# Side-chain changes in a nanobody modelled against a Corynebacterium ArsR-family transcriptional regulator

Target sequence: MRSSLVVSECDNAPLQRLKATQLFKTLSDPTRLQILYILAQNQGTNICAIELSDALKVSPPTVTHHMKKLMDTNLVTRHKTGKWAYYKLVPDTFRRVHRLIDSL

Starting nanobody sequence: QVQLQESGGGLVQPGGSLRLSCAASGFNIIFFAMSWVRQAPGEGREWVSSISGLSGETYYADSVKGRFTIARDNVKNTLYLLMDSLKSDDTAVYYCARGHPAYGFFSSWGQGTQVTVSS

Modelled complex:
Amino acid sequence: MRSSLVVSECDNAPLQRLKATQLFKTLSDPTRLQILYILAQNQGTNICAIELSDALKVSPPTVTHHMKKLMDTNLVTRHKTGKWAYYKLVPDTFRRVHRLIDSL
Amino acid sequence: QVQLQESGGGLVQPGGSLRLSCAASGFNIIFFAMSWVRQAPGEGREWVSSISGLSGETYYADSVKGRFTIARDNVKNTLYLLMDSLKSDDTAVYYCARGHPAYGFFSSWGQGTQVTVSS
Repeated sequence: MRSSLVVSECDNAPLQRLKATQLFKTLSDPTRLQILYILAQNQGTNICAIELSDALKVSPPTVTHHMKKLMDTNLVTRHKTGKWAYYKLVPDTFRRVHRLIDSL
Repeated sequence: QVQLQESGGGLVQPGGSLRLSCAASGFNIIFFAMSWVRQAPGEGREWVSSISGLSGETYYADSVKGRFTIARDNVKNTLYLLMDSLKSDDTAVYYCARGHPAYGFFSSWGQGTQVTVSS
């Protein structure tokens, strides 16, 4: 049983490449990069979708679309306080991106 | 912690000018819509002016267009309201706030600075 659960780095290579591909596809958008930049520069405060919509001059549905992409890859999380939602970066995912780049 | 601190209010004669300042800390002002909102004695809060994050587009209430100018200094992380041709109707406490009326919500407020226009 235990040997069937142990997977070497070589055995995991295809899965790691698929996960890395998804992260880089998510990062390869100018609007999503700008969203990440805004979040990174202001980590000490809550940031709502409407603030991103105004800053980027894109519609609220467009912000929602981009935030879904970022959340699907765990680059960003959404939190709700009352009727307002706000977004934060996920630091562990960014550390994973750094490790992926370094392993090339 | 987000903080907004207004200054520059005072007593001025009709037709005079003032510059209000709002020093921001805890966030980078360039990324956020910022507003001036005023409250005259016995009145509700009245939106005065806003500036958009990043783009820097400016918006004014009809009552102040052509007389007031909103500006920001990204190095000092400070919002300004340049008020010219002041009238007695401009007498109010002026608040700096993060947000825009279209949001239906302001996330942070300053404590206000008094502007009094009287002869």

All structures and binding outcomes described here were computed, and none was measured. Numbering is sequential along each chain.

The site spanned helix, loop and strand residues. In the binder's first recognition loop, CDR1, Phe31 lay against target Tyr37, Ile38 and Gln41, and Phe32 against target Asn42, Ile47 and Glu51. CDR2 met target Asp54, Ala55 and Lys57, while CDR3 reached target Thr45, Asn46, Ile50, Glu51, Asp54 and Trp84. All changes were made in the binder, each time starting from the best design so far, the incumbent.

## Phe31Thr and Phe105Ile

Phe31 rested on target Tyr37, Ile38 and Gln41, and Phe105 on target Trp84. When threonine and isoleucine were tried in their places, predicted binding dropped sharply. No reliable pose emerged, possibly because smaller, branched side chains could not cover the same surfaces.

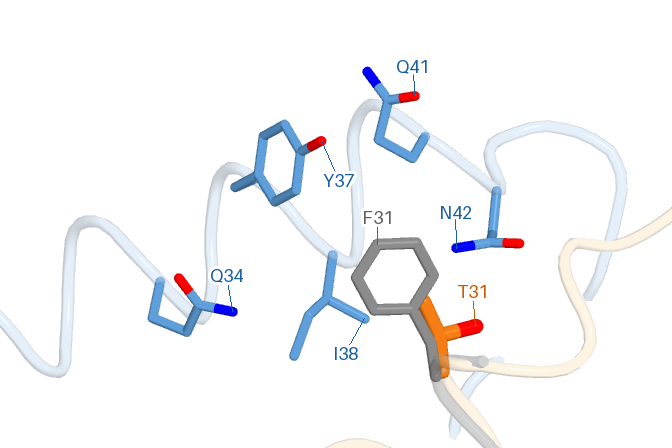
Phe31Thr overlaid on the earlier pose near target Tyr37, Ile38 and Gln41, with the old side chain gray, the new orange and target residues blue. These views use one predicted model apiece and draw its polar contacts as dashes; the text counts only contacts that most of the models share.

## Ile29Val and Pro101Lys

Neither Ile29 in CDR1 nor Pro101 in CDR3 touched the target consistently. The valine and lysine variant was a stronger predicted binder and became the incumbent. The new residues also lacked steady contacts, but binder Asn28 gained a hydrogen bond to the backbone of target Gln41, suggesting an indirect effect on loop shape.

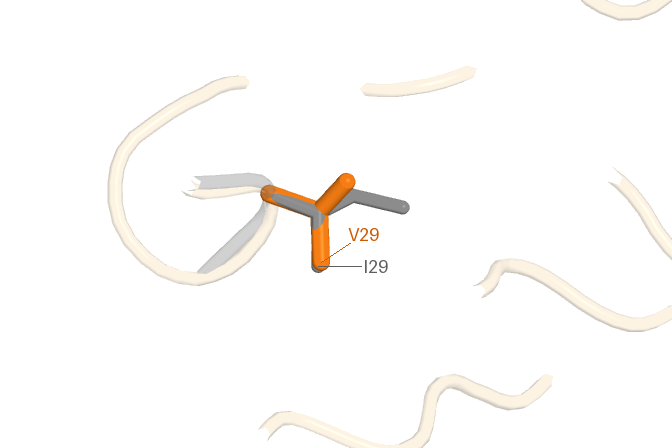
Ile29Val, with no target residue near enough to draw.

## Phe31Tyr and Gly53Leu

This design added a hydroxyl to Phe31, beside target Tyr37, Ile38 and Gln41, and a leucine side chain to Gly53, whose backbone hydrogen-bonded to target Asp54. The pair greatly worsened modelled binding. The pose became uncertain, perhaps through crowding at either position.

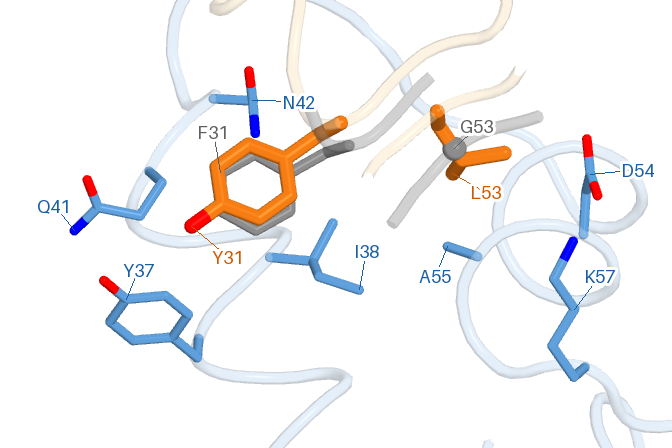
Phe31Tyr and Gly53Leu with target Tyr37, Ile38, Gln41 and Asp54.

## Asn28Lys and Phe105Tyr

Asn28 hydrogen-bonded to the backbone of target Gln41 and, through its own backbone, to target Asn42; Phe105 touched target Ile50 and Trp84. The lysine and tyrosine variant was predicted to bind better than the incumbent and replaced it. Lys28 bonded to the target's Gln41 side chain and kept the Asn42 bond. Tyr105 settled against target Cys48, while binder Phe27 lost contact with target Thr45. Either lysine's reach or a more polar ring may have helped.

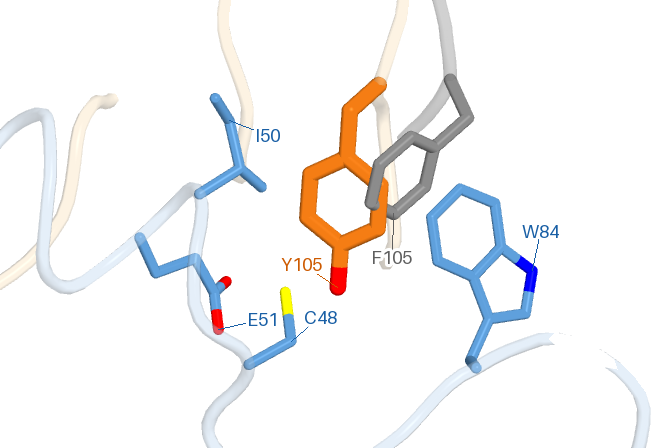
Phe105Tyr with target Cys48, Ile50, Glu51 and Trp84.

## Ser52His and Arg98Met

Ser52 hydrogen-bonded to target Asp54 and Lys57. Arg98 bonded to target Thr45 and the Asn46 backbone and formed a salt bridge with target Glu51. The effect of histidine and methionine was to weaken predicted binding severely, leaving no dependable pose. Methionine cannot reproduce arginine's polar network, and histidine may have been too bulky.

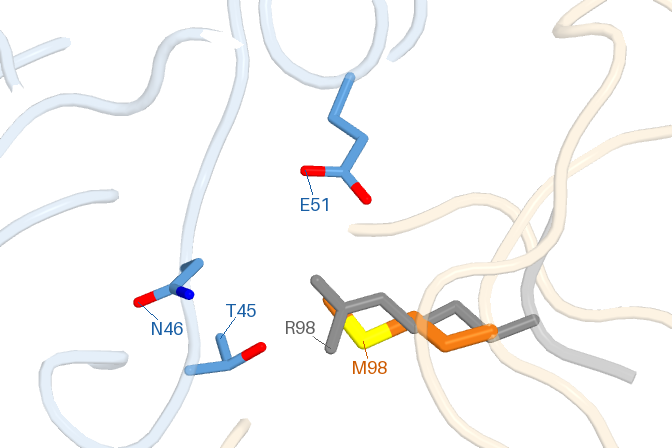
Arg98Met with target Thr45, Asn46 and Glu51.

## Lys28Ser and Arg98Gln

Lys28 bonded to target Gln41 and Asn42, and Arg98 to target Thr45, Asn46 and Glu51. With serine and glutamine substituted, binding fell steeply in the model, and the nanobody's placement was unclear. Glutamine is polar but shorter and uncharged, so losing the salt bridge was one plausible cause.

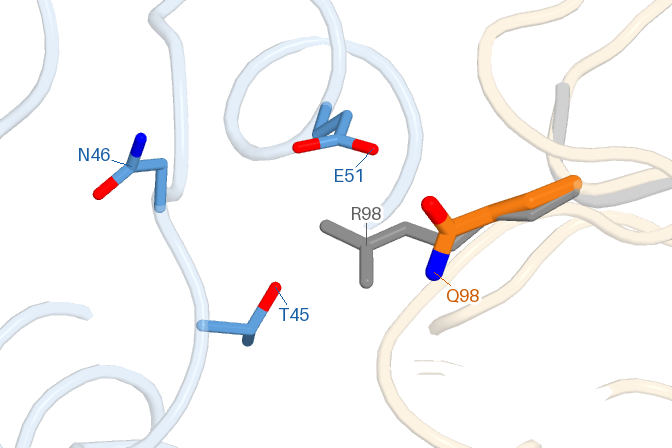
Arg98Gln on the earlier pose, beside target Thr45, Asn46 and Glu51.

## Leu54Ala and Tyr105Leu

Leu54 contacted target Gln34 and Ala55, and Tyr105 contacted target Cys48. The alanine and leucine variant was a far weaker predicted binder, without a trustworthy pose. Both changes reduced the surface available for packing, and either could have been responsible.

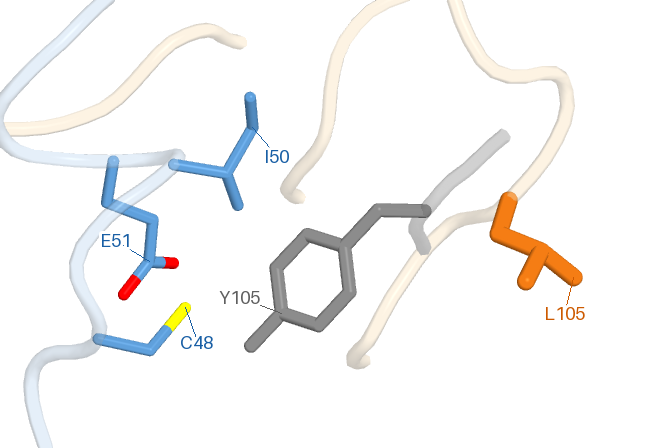
Tyr105Leu on the earlier pose, beside target Cys48, Ile50 and Glu51.

## Phe31Val and Gly53Ile

Here valine replaced the ring lying on target Tyr37, Ile38 and Gln41, and isoleucine replaced the glycine bonded to target Asp54. Together they made computed binding much worse. No clear pose formed; a gap at binder position 31 or a clash at 53 might explain this.

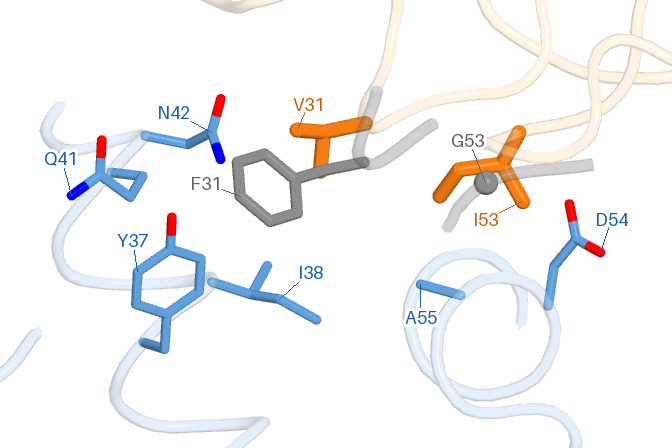
Phe31Val and Gly53Ile with target Tyr37, Ile38, Gln41 and Asp54.

## Gly53Phe

Gly53, with its backbone bond to target Asp54, was changed alone to phenylalanine. This variant was predicted to bind far worse than the incumbent and could not be placed reliably. The isolated change suggested that CDR2 needed glycine's small size or backbone freedom to approach the target helix, consistent with the leucine and isoleucine designs.

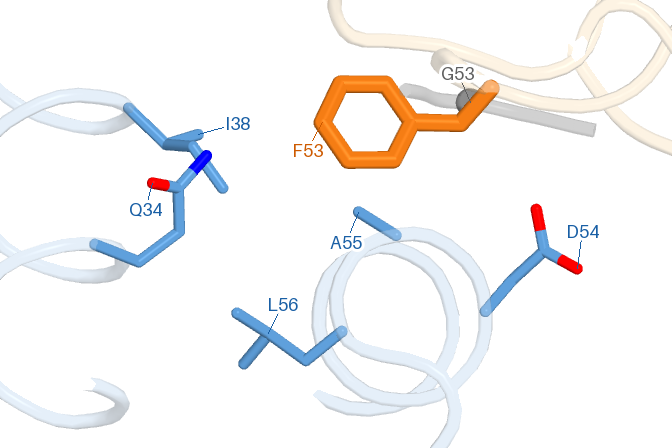
Gly53Phe with target Gln34, Ile38, Asp54 and Ala55.

## Phe31Gln and Ser55Trp

Phe31 covered target Tyr37, Ile38 and Gln41, whereas Ser55 only grazed target Lys57. What glutamine and tryptophan did was weaken modelled binding greatly. The pose was unresolved, and lost hydrophobic packing could not be separated from added CDR2 bulk.

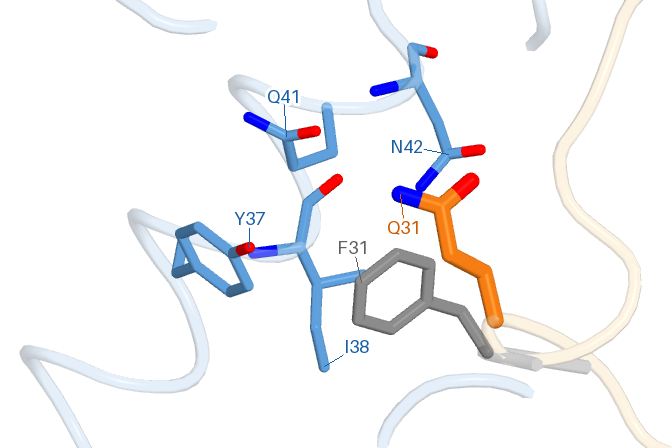
Phe31Gln on the earlier pose, beside target Tyr37, Ile38 and Gln41.

## Phe106Tyr

Phe106 in CDR3 had no persistent target contact. When tyrosine was tried, predicted binding rose, and the change was kept. Tyr106 had no steady contact either, although binder Phe27 regained its packing against target Thr45. The hydroxyl may have influenced loop arrangement, but the contacts offered no direct explanation.

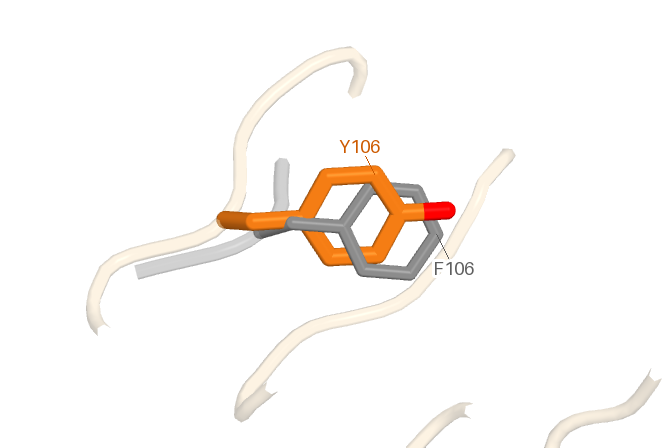
Phe106Tyr, with no target residue within drawing distance.

## Leu54Tyr and Arg98Thr

Leu54 sat against target Ala55, and Arg98 held target Thr45, Asn46 and Glu51. The tyrosine and threonine variant was a much weaker binder in the model, with no credible pose. Threonine lacks arginine's reach and charge, a likely cost, though the ring at binder position 54 may also have interfered.

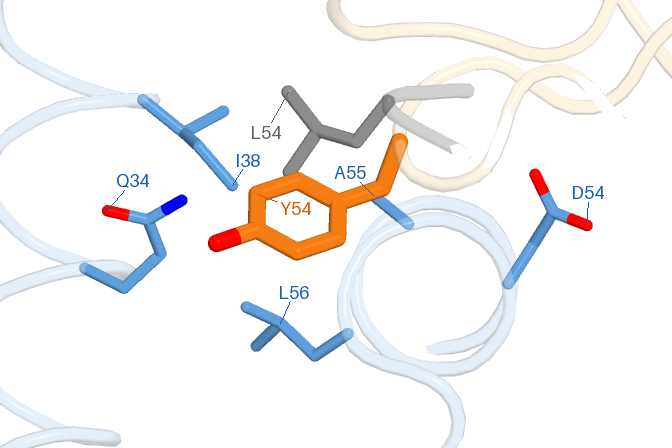
Leu54Tyr on the earlier pose, beside target Gln34, Ile38 and Ala55.

## Phe31Gln and Tyr103Lys

Glutamine again replaced Phe31, which faced target Tyr37, Ile38 and Gln41. Lysine replaced Tyr103, which lay on target Ile50 and Asp54 and hydrogen-bonded to the latter. The combination severely worsened predicted binding and left the pose in doubt. Any attraction between lysine and target Asp54 apparently could not offset the removal of both rings.

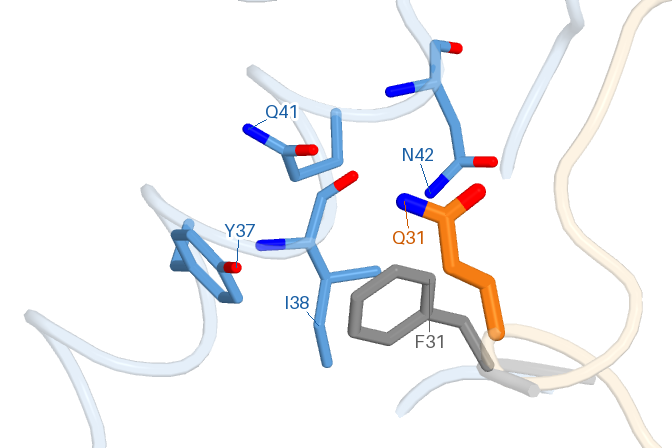
Phe31Gln on the earlier pose, near target Tyr37, Ile38, Gln41 and Asn42.

## Gly53Ile and Ser107Asp

Gly53 bonded to target Asp54, and Ser107 brushed target Glu51. The isoleucine and aspartate variant was a far worse predicted binder than the incumbent and had no settled pose. Losing glycine may have sufficed, although Asp107 could also have repelled target Glu51.

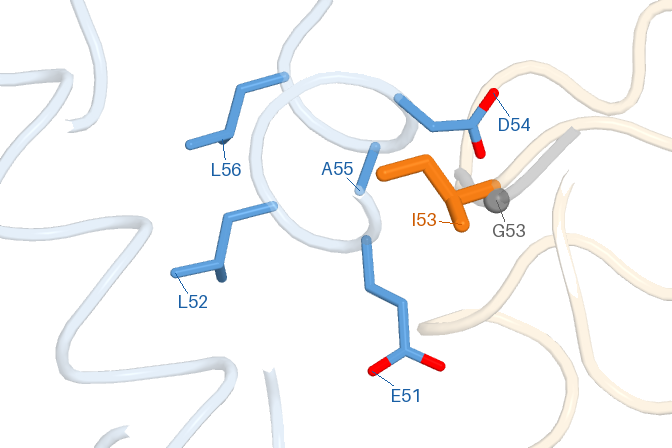
Gly53Ile on the earlier pose, beside target Glu51, Asp54 and Ala55.

## Leu54Ile and Gly104Asp

Leu54 touched target Ala55, while Gly104 had no regular partner. The effect of isoleucine and aspartate was to leave predicted binding about the same, so the incumbent stayed. Ile54 preserved the contact, as might be expected of a similar aliphatic residue. Asp104 made no steady contact, but binder Tyr105 gained packing against target Cys48, Ile50 and Glu51.

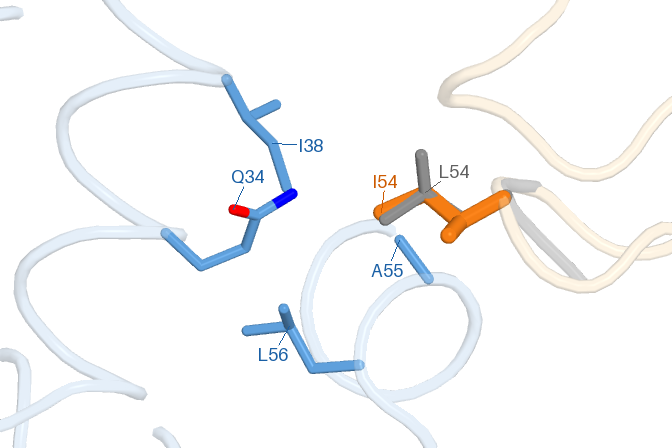
Leu54Ile with target Gln34, Ile38, Ala55 and Leu56.

## Glu57Asp and Gly104Asp

Glu57 formed a salt bridge with target Lys57, and Gly104 lacked a steady contact. With aspartate tried at both positions, modelled binding rose, giving a new incumbent. Asp57 kept the bridge, and Asp104 lightly touched target Trp84. Binder Tyr105 again gained packing against target Cys48, Ile50 and Glu51, while binder Phe27 lost target Thr45 and binder Tyr103 lost its hydrogen bond to target Asp54. Both Asp104 designs shared the Tyr105 gains, suggesting that aspartate repositioned CDR3. Only this one improved, so the shorter acid at binder position 57 may have contributed.

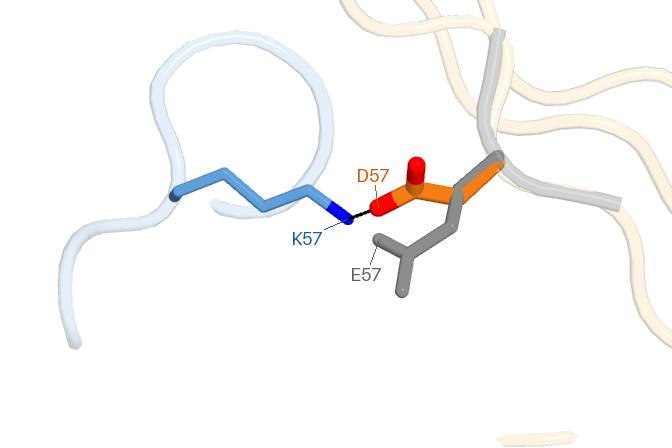
Glu57Asp with target Lys57.

## Ser52Val and Leu54Asp

Ser52 hydrogen-bonded to target Asp54, and Leu54 rested on target Ala55. The valine and aspartate variant was a far weaker predicted binder, lacking a reliable pose. Valine removed the bonding hydroxyl, and aspartate put a charge at a nonpolar contact near target Asp54; either could have dislodged CDR2.

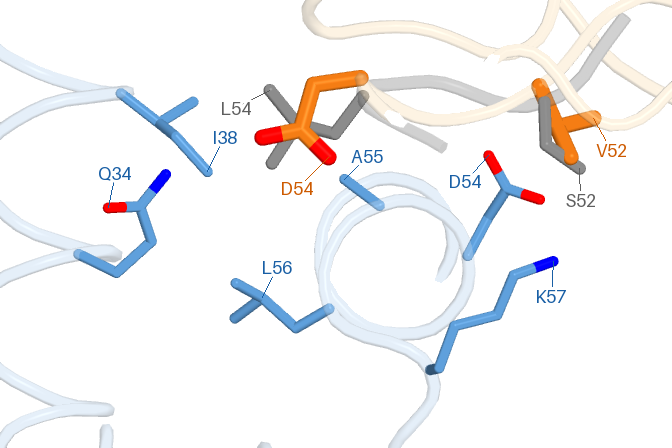
Ser52Val and Leu54Asp on the earlier pose, beside target Asp54, Ala55 and Lys57.

## The resulting design and the target's preferences

The best design carried Asn28Lys, Ile29Val, Glu57Asp, Pro101Lys, Gly104Asp, Phe105Tyr and Phe106Tyr. It was predicted to bind far better than the starting nanobody, with a confidently modelled interface.

Final sequence: QVQLQESGGGLVQPGGSLRLSCAASGFKVIFFAMSWVRQAPGEGREWVSSISGLSGDTYYADSVKGRFTIARDNVKNTLYLLMDSLKSDDTAVYYCARGHKAYDYYSSWGQGTQVTVSS

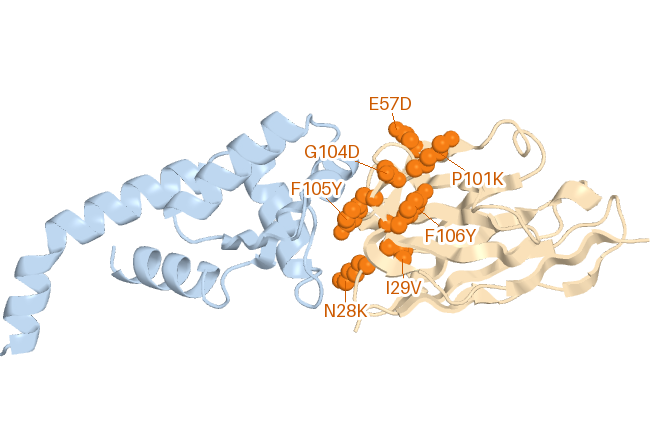
The final complex, with the target pale blue, the binder pale orange and side chains that differ from the start as orange spheres.

In CDR1, the predictions favored Phe31 against target Ile38 and Gln41, alongside a hydrogen-bonding Lys28 and the Phe32 ring, which was never varied. In CDR2, they favored small Ser52 and Gly53 at target Asp54, leucine or isoleucine at position 54 against target Ala55, and an acid at position 57 opposite target Lys57. In CDR3, they favored the long, positive Arg98 at target Thr45, Asn46 and Glu51, and aromatic Tyr103 over target Ile50 and Asp54. Binder Tyr105 ultimately covered target Cys48, Ile50, Glu51, Trp84 and Tyr86, and hydrogen-bonded to the last.

Predicted gains came from conservative or peripheral changes around this core. The clearest thing to avoid was bulk at binder Gly53. The predictions also disfavored replacing binder Phe31, even with tyrosine, replacing Ser52 or Arg98, removing the rings at 103 or 105, and putting alanine, tyrosine or aspartate at 54, although each of these was tested only alongside another change.